Interviewer: A phenylalanine sits in a loop of our target, a DUF3124 domain-containing protein from Thiothrix, with a nanobody modelled against it.

The target sequence is: MKNNKRFALIFATWLASLPVQAETTRLDDSASVRSVVEASSVSDEQGVPLADSYDARFMVLKFGSVQYRLATAAYKGQTAKIYYVIPAVIEGLQNPNALTVNWKGNSLFAEGEGHAGDRKLVWSGTVTEDWMQDEVELEMQVELAQLRLREGQRFGFESYFEIETNE

The starting nanobody is: QVQLVESGGGLVQAGGSLRLSCAASGRSDNALWMGWFRQAPGKEREFVAVVYTFIGLTDYAHSVKGRFTISRDNAKNTVYLQMNSLKPEDTAVYYCAVQFPKQPTGRYTYWGQGTQVTVSS

The two are predicted to dock like this:
Amino acid sequence: MKNNKRFALIFATWLASLPVQAETTRLDDSASVRSVVEASSVSDEQGVPLADSYDARFMVLKFGSVQYRLATAAYKGQTAKIYYVIPAVIEGLQNPNALTVNWKGNSLFAEGEGHAGDRKLVWSGTVTEDWMQDEVELEMQVELAQLRLREGQRFGFESYFEIETNE
Amino acid sequence: QVQLVESGGGLVQAGGSLRLSCAASGRSDNALWMGWFRQAPGKEREFVAVVYTFIGLTDYAHSVKGRFTISRDNAKNTVYLQMNSLKPEDTAVYYCAVQFPKQPTGRYTYWGQGTQVTVSS
């Protein structure tokens, strides 16, 4: 009689405890001043308005200062990492590396640069606030030869934030 | 080959309105931008209005902001310019222009033949 001894009950219990050590969740940024970031200018790589550019290879989209406000009340007291995430799949973009996003925080978030599909650390520490806020200077550069847009198709995507906790 | 068909120009009294349209044909992909330029007698061609079609951003020359509105039918590569509160200074030949994604060869920016707009006092 060996049924109770060889059953995977003990192993299943121990494996189930591993997922609790690190937990990643998308942060609620809906309280940001704008939940959809809008470009304020479109230029070529030399700063010439795109409509006036003879031979642009890249377009540069400037968003200026973008206010982010992240709901963090649920994580107060926890050690956490916050990541800025750029979607991996963006309609009309043929190559993830053809998009470059640059951001620079004013007070809270680390500055950085990334491509489609990147997940970049922007904050680490113990969460002490109900809301974590920063003004982020935001710019995007897109290689025009890598855009393939069907009739009526718009180019767009939304970056987002993830929080990773140790509990 | 891309073809641009413009319409809507003419003679109008100051304070009046006109609506220009321009249809681009010969391509099935979306334009990067569509826009309007103008050239008055003895002057250089100047920017009037643009729509960056793939992101939905519009922009205007300072001299027409608040009076002119650019819009487009995304499904048909057609752009419109609604011109309100017209002034004698708006008298010019108006050109439609469109740019498609860069190709390995050939030209990427296309121009219409122009349509005359005349604003009388």
């Amino acid at each position: 009689m060996k049924n109770n001894k060889r059953f995977a009950l003990i192993f299943a219990t121990w494996l189930a405890s591993l997922p609790v050590q690190a937990e990643t969740t998308r942060l609620d940024d809906s309280a940001s001043v704008r939940s959809v970031v809008e470009a304020s200018s479109v230029s070529d790589e030399q700063g010439v308005p795109l409509a006036d550019s003879y031979d642009a290879r890249f377009m540069v989209l400037k968003f200026g200062s973008v206010q982010y406000r992240l709901a963090t009340a649920a994580y107060k007291g926890q050690t956490a990492k916050i990541y800025y995430v750029i979607p991996a799949v963006i309609e009309g973009l043929q190559n993830p590396n053809a998009l470059t996003v640059n951001w620079k925080g004013n007070s809270l978030f680390a500055e950085g640069e990334g491509h489609a599909g990147d997940r970049k650390l922007v904050w680490s520490g113990t969460v002490t606030e109900d809301w974590m806020q920063d003004e982020v200077e935001l710019e995007m550069q897109v290689e025009l030869a890598q855009l393939r847009l069907r009739e009526g198709q718009r180019f767009g995507f939304e970056s987002y934030f993830e929080i990773e906790t140790n509990e | 080959q891309v073809q641009l068909v413009e319409s809507g120009g003419g003679l109008v009294q100051a304070g009046g309105s006109l609506r220009l349209s321009c249809a681009a044909s010969g391509r099935s992909d979306n334009a990067l931008w569509m826009g309007w330029f103008r050239q008055a007698p003895g002057k250089e061609r100047e920017f009037v209005a643009v729509v960056y079609t793939f992101i939905g951003l519009t922009d205007y020359a300072h001299s027409v902001k608040g009076r002119f509105t650019i819009s487009r039918d995304n499904a048909k590569n057609t752009v419109y310019l609604q011109m309100n509160s017209l002034k004698p200074e708006d008298t010019a030949v108006y050109y439609c222009a469109v740019q498609f994604p860069k190709q390995p060869t050939g030209r990427y920016t296309y121009w219409g033949q122009g349509t005359q707009v005349t604003v009388s006092s």

Numbering runs sequentially along each chain. How do the two meet?

Designer: That residue, target Phe155, shares a backbone hydrogen bond with binder Phe54 in CDR2. The site also includes a helical stretch at target Leu50 and Ala51 and a loop around Leu144 and Leu149. Every structure and outcome here comes from computation, with no laboratory measurement behind it.

Interviewer: Is p.Trp33Leu+p.Gly56Asp predicted to bind more strongly, more weakly or the same?

Designer: More weakly. In CDR1, Trp33 rests against target Ala51, whereas leucine only grazes Leu50 and Ala51. In CDR2, Asp56 gains a salt bridge to target Arg154, but binder Arg72 now lies near that same positive charge. Lost packing and repulsion may outweigh the bridge. The starting design remains the parent sequence, the best so far.

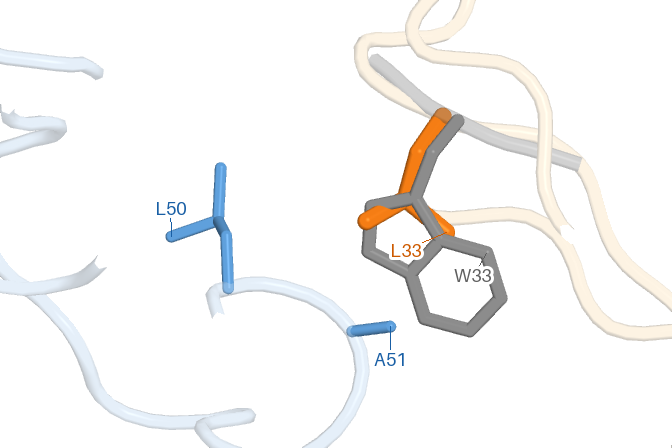
Replacement p.Trp33Leu beside target Leu50 and Ala51, with the old side chain gray, the new one orange and target residues blue. In every panel, a dashed line is a polar contact in that particular model; the discussion ignores those that don't recur across predictions.

Interviewer: Does p.Leu32Ala outperform the parent sequence?

Designer: No, its predicted binding is far poorer. Binder Leu32 in CDR1 lies against target Leu144, and with alanine the nanobody cannot be placed reliably. A methyl group is probably too short to maintain that hydrophobic contact.

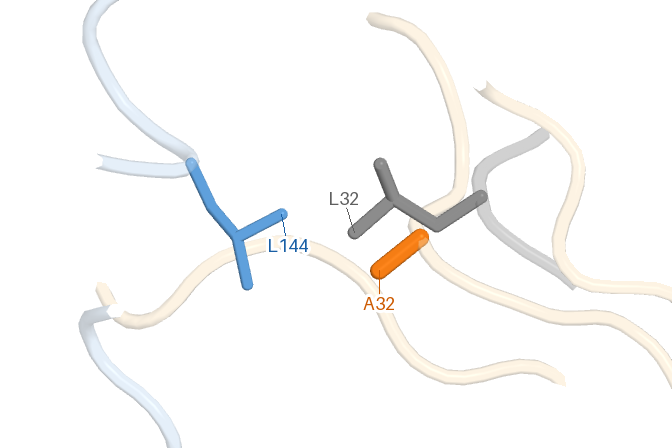
Replacement p.Leu32Ala near target Leu144.

Interviewer: What does p.Leu32Phe+p.Tyr52Ser do to the bound state?

Designer: It is greatly destabilised in the prediction, leaving no trustworthy arrangement. Tyr52 in CDR2 normally covers target Val42, Leu50 and Ala51 and hydrogen bonds to the Ala51 backbone. Serine lacks that reach, and phenylalanine may crowd target Leu144. Either could be responsible.

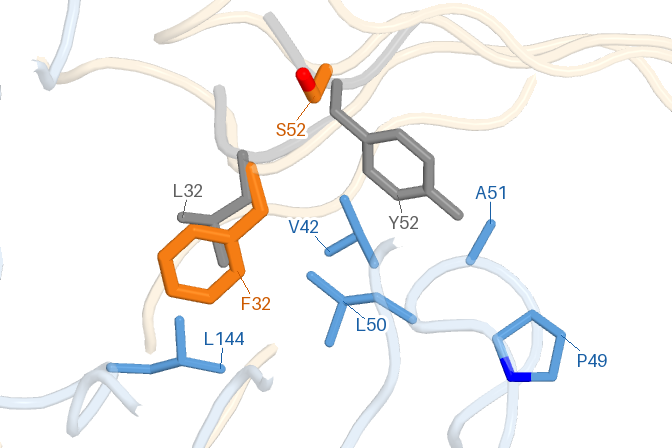
Replacements p.Leu32Phe+p.Tyr52Ser, overlaid on the earlier pose, near target Val42, Leu50, Ala51 and Leu144.

Interviewer: Where does p.Asn30Ser+p.Phe54Tyr fall: stronger, weaker or unchanged?

Designer: Much weaker, by prediction, with the docking uncertain. In the parent sequence, Asn30 of CDR1 hydrogen bonds to the backbone at target Leu149 and Gln153, while Phe54 nestles among target Met59, Leu149 and Phe155. Serine may fall short, or tyrosine's hydroxyl may be unwelcome in those greasy surroundings.

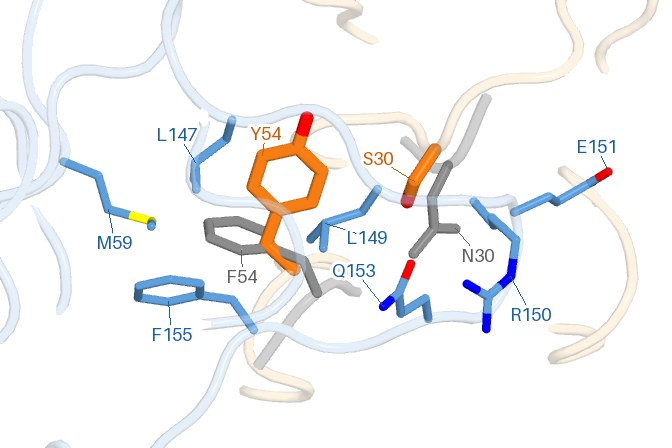
Replacements p.Asn30Ser+p.Phe54Tyr near target Met59, Leu149, Gln153 and Phe155.

Interviewer: Does p.Arg107Leu beat the parent sequence?

Designer: Yes, it is predicted to bind better. Arg107 in CDR3 has no lasting partner, but leucine settles against target Tyr54, Asp55 and Ala56. Binder Trp33 also gains target Leu50, Phe54 gains Leu61, and Gln99 bonds to the Ser53 backbone. A compact nonpolar side chain seems to seat the loop better than a long charged one. This becomes the parent sequence.

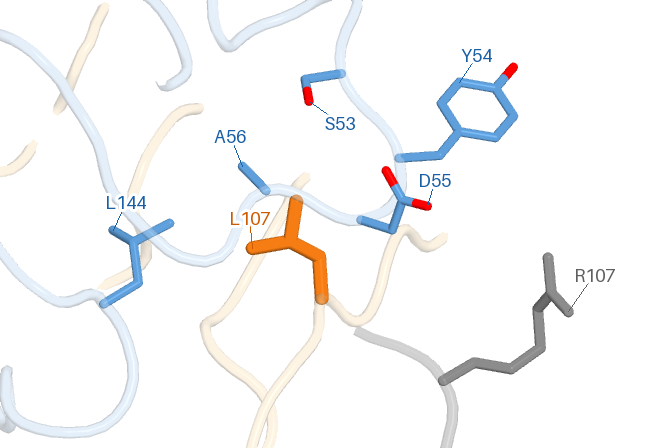
Replacement p.Arg107Leu, with the old binder overlaid on the new pose, near target Tyr54, Asp55 and Ala56.

Interviewer: How does p.Tyr52Glu affect the complex?

Designer: The modelled complex is severely destabilised and has no dependable orientation. The binder gives up a ring that touches target Val42 and a hydrogen bond to the Ala51 backbone. Glutamate likely suffers both from losing that broad surface and from bringing charge to a nonpolar patch.

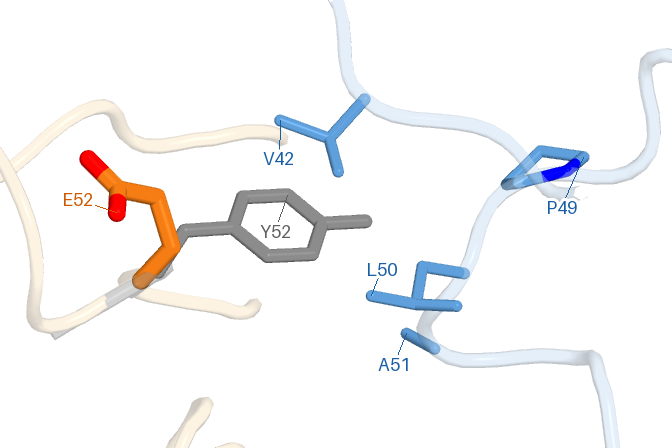
Replacement p.Tyr52Glu, overlaid on the earlier pose, near target Val42, Leu50 and Ala51.

Interviewer: Would you class p.Gln99Gly+p.Lys102Asp as stronger, weaker or no different?

Designer: Stronger, as computed, and both CDR3 replacements enter the parent sequence. Gly99 gives up the bond to target Ser53, and position 102 only brushes target Ala145 either way. Binder Leu107, however, trades target Tyr54 for Leu50 and gains a backbone hydrogen bond with Ala56, although Tyr52 loses its bond to Ala51. The loop may be reseating, but neither replacement can take the credit alone.

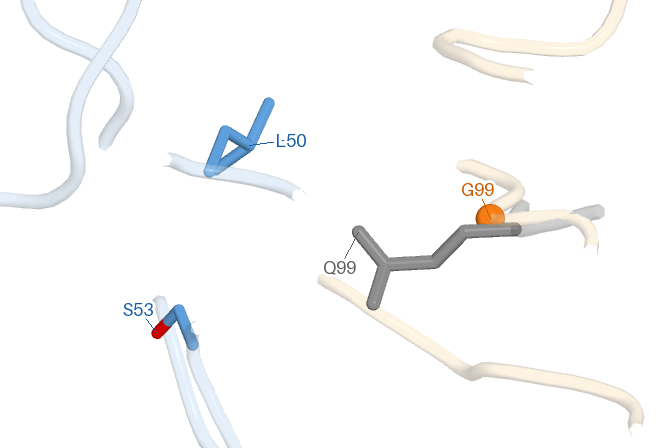
Replacement p.Gln99Gly near target Leu50 and Ser53.

Interviewer: Is p.Tyr52Asp+p.Phe54Leu an improvement on that?

Designer: No, it is predicted to do far worse, and no convincing complex emerges. Binder Tyr52 has been covering target Val42 and Leu50, and Phe54 spans Val42, Met59, Leu61, Leu149 and Phe155. Leucine may underfill that space, but the charge at 52 could be enough, given the glutamate result.

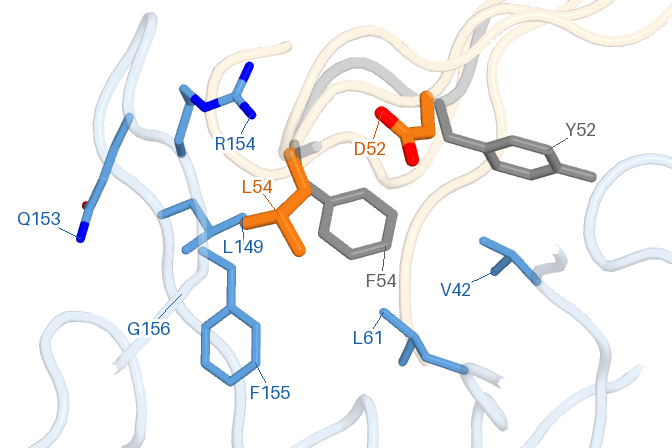
Replacements p.Tyr52Asp+p.Phe54Leu, overlaid on the earlier pose, near target Val42, Leu61, Leu149 and Phe155.

Interviewer: What happens to the bound state with p.Leu57Val+p.Leu107Ser?

Designer: It is predicted to be less stable. In CDR2, Val57 loses leucine's contact with target Ser41 and just skims Glu38 and Ala39. Ser107 keeps the backbone bond with target Ala56 and adds another hydrogen bond there, but loses the packing against Leu50 and Ala56. Polar bonding apparently fails to repay the packing lost at the two positions.

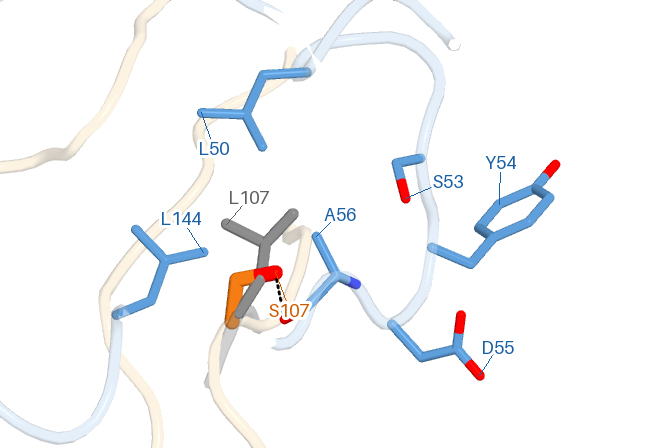
Replacement p.Leu107Ser near target Leu50 and Ala56.

Interviewer: Stronger, weaker or level for p.Leu57Met+p.Leu107Asn?

Designer: Weaker in the prediction. Met57 spreads along target Ala39 through Val42. Asn107 still touches target Leu50 and bonds to the backbone of Leu50 and Ser53, but lets go of Ala56. Binder Asn30 and Gln103 also lose contacts, with target Gly152 and Ala145 respectively. This again suggests that 107 prefers leucine, though methionine's share is unknown.

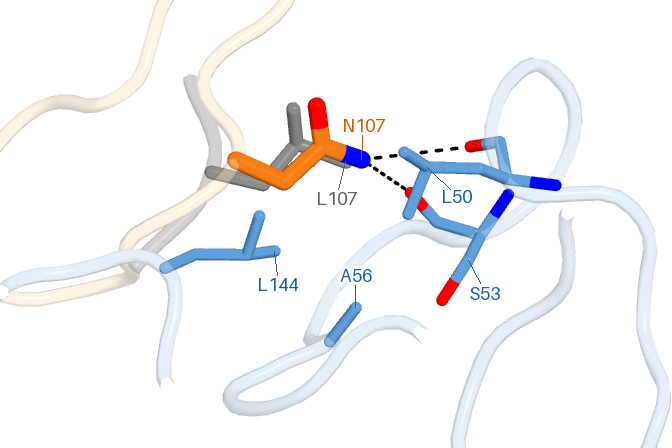
Replacement p.Leu107Asn near target Leu50, Ser53 and Ala56.

Interviewer: Does p.Leu32Asp+p.Leu107Val surpass the parent sequence?

Designer: No, predicted binding falls sharply and the nanobody's placement becomes unreliable. Aspartate puts a charge where leucine meets target Leu144, and the shorter valine may not bridge target Leu50 and Ala56. Position 32 is already known to be sensitive, so this says little about valine itself.

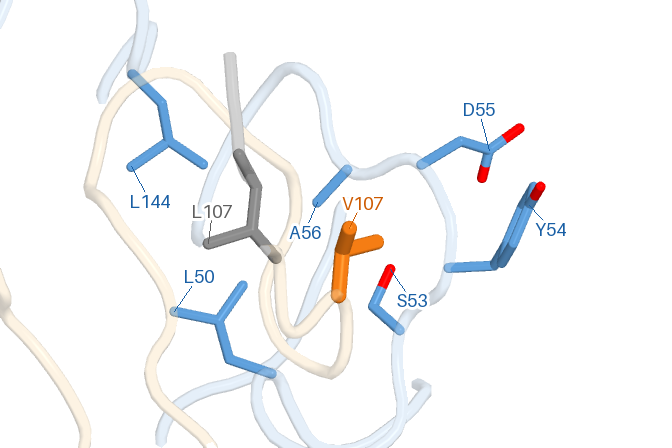
Replacement p.Leu107Val, overlaid on the earlier pose, near target Leu50 and Ala56.

Interviewer: How would you describe the complex with p.Trp33Ile+p.Pro101Thr?

Designer: Heavily destabilised, according to the model. Ile33 loses tryptophan's hold on target Leu50 and Ala51. In CDR3, Thr101 hydrogen bonds to target Arg148 and the Leu147 backbone, where proline makes only glancing contact. Yet binder Ser28 loses its backbone bond with target Glu151, and Phe54 leaves Leu61. Removing the aromatic ring or proline's rigidity may cost more than the new bonds return.

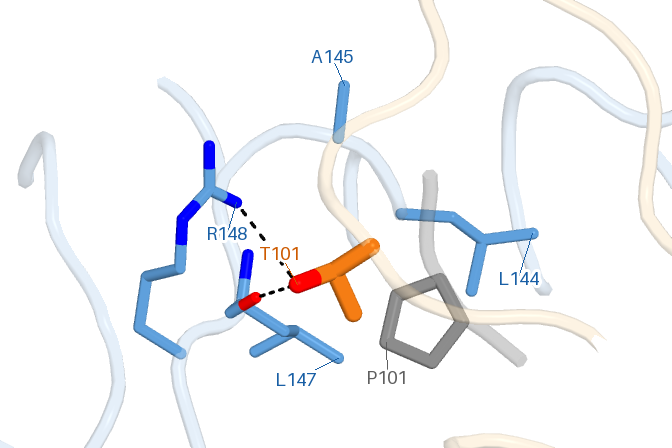
Replacement p.Pro101Thr near target Leu147 and Arg148.

Interviewer: Which bin takes p.Tyr52Gln+p.Ile55Asp: stronger, weaker or unchanged?

Designer: Far weaker by prediction, with no credible binding geometry. Glutamine removes the ring from target Val42 and Leu50. Ile55 in CDR2 normally touches target Leu61 and bonds through its backbone to Arg154. Aspartate might seem suited to that arginine, but it sacrifices nonpolar surface. The two effects cannot be separated.

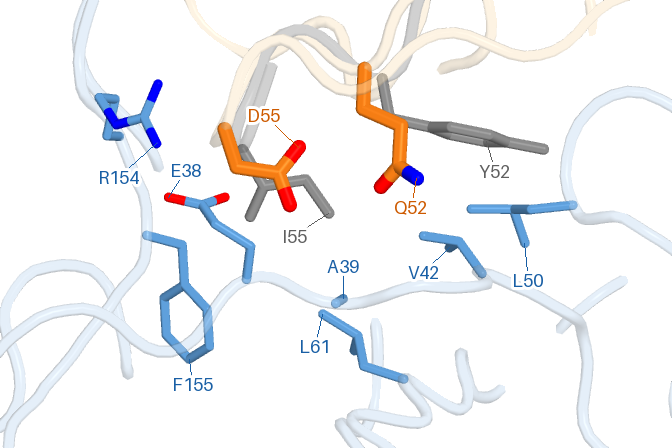
Replacements p.Tyr52Gln+p.Ile55Asp, overlaid on the earlier pose, near target Val42, Leu50, Leu61 and Arg154.

Interviewer: Does p.Trp33Phe+p.Pro104Glu do better than the parent sequence?

Designer: Yes, its expected binding is stronger, and both replacements are carried forward. Phe33 keeps target Ala51 while releasing Leu50, and Glu104 in CDR3 has no steady partner where proline grazes target Arg57 and Ala145. Binder Tyr52 regains its bond to the Ala51 backbone, and Gln103 shifts from target Ala145 to Arg148. A smaller ring may let its neighbours settle, but the contacts do not show which replacement helps.

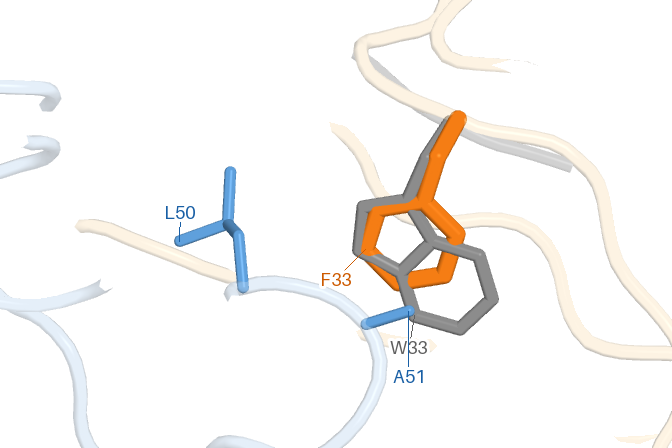
Replacement p.Trp33Phe near target Leu50 and Ala51.

Interviewer: What is the impact of p.Gly106Ser on the bound state?

Designer: It is essentially unaltered in the prediction. Serine in CDR3 leans on target Arg57, which glycine only approaches. Binder Asn30 gains a backbone bond with target Arg150, while Leu107 loses its own with Ala56. These changes may cancel, and the parent sequence keeps glycine.

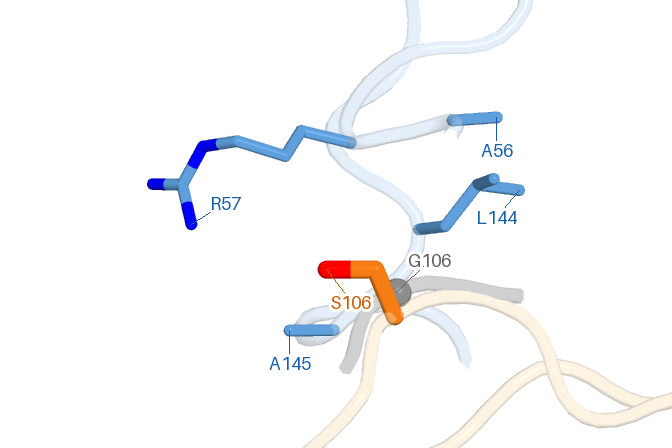
Replacement p.Gly106Ser near target Ala56 and Arg57.

Interviewer: Which design is best overall?

Designer: The one carrying p.Trp33Phe+p.Gln99Gly+p.Lys102Asp+p.Pro104Glu+p.Arg107Leu. Its predicted binding is far better than at the start, and its interface is modelled with confidence.

Its sequence is: QVQLVESGGGLVQAGGSLRLSCAASGRSDNALFMGWFRQAPGKEREFVAVVYTFIGLTDYAHSVKGRFTISRDNAKNTVYLQMNSLKPEDTAVYYCAVGFPDQETGLYTYWGQGTQVTVSS

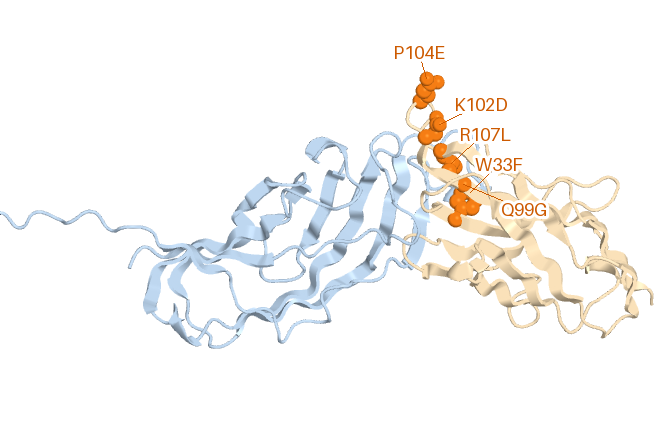
The whole final complex, with the target pale blue, the binder pale orange and side chains that differ from the start as orange spheres.

Interviewer: So what does this target want from a binder?

Designer: The predictions favor nonpolar side chains of the right size, supported by hydrogen bonds to the target's backbone. The clearest cases, each changed on its own, are binder Leu32 against target Leu144, Tyr52 over Val42, Leu50 and Ala51, and Leu107 against Leu50 and Ala56.

Evidence from paired replacements also favors an aromatic ring at binder 33 beside target Ala51, and keeping Phe54 among target Met59, Leu61, Leu149 and Phe155 and Asn30 along Leu149 and Gln153. The CDR3 combination of Gly99, Asp102 and Glu104 belongs to the best design without making steady contacts itself.

The predictions argue against shrinking or charging binder 32, putting polar or acidic residues in place of Tyr52, and giving up hydrophobic packing for an extra hydrogen bond or salt bridge.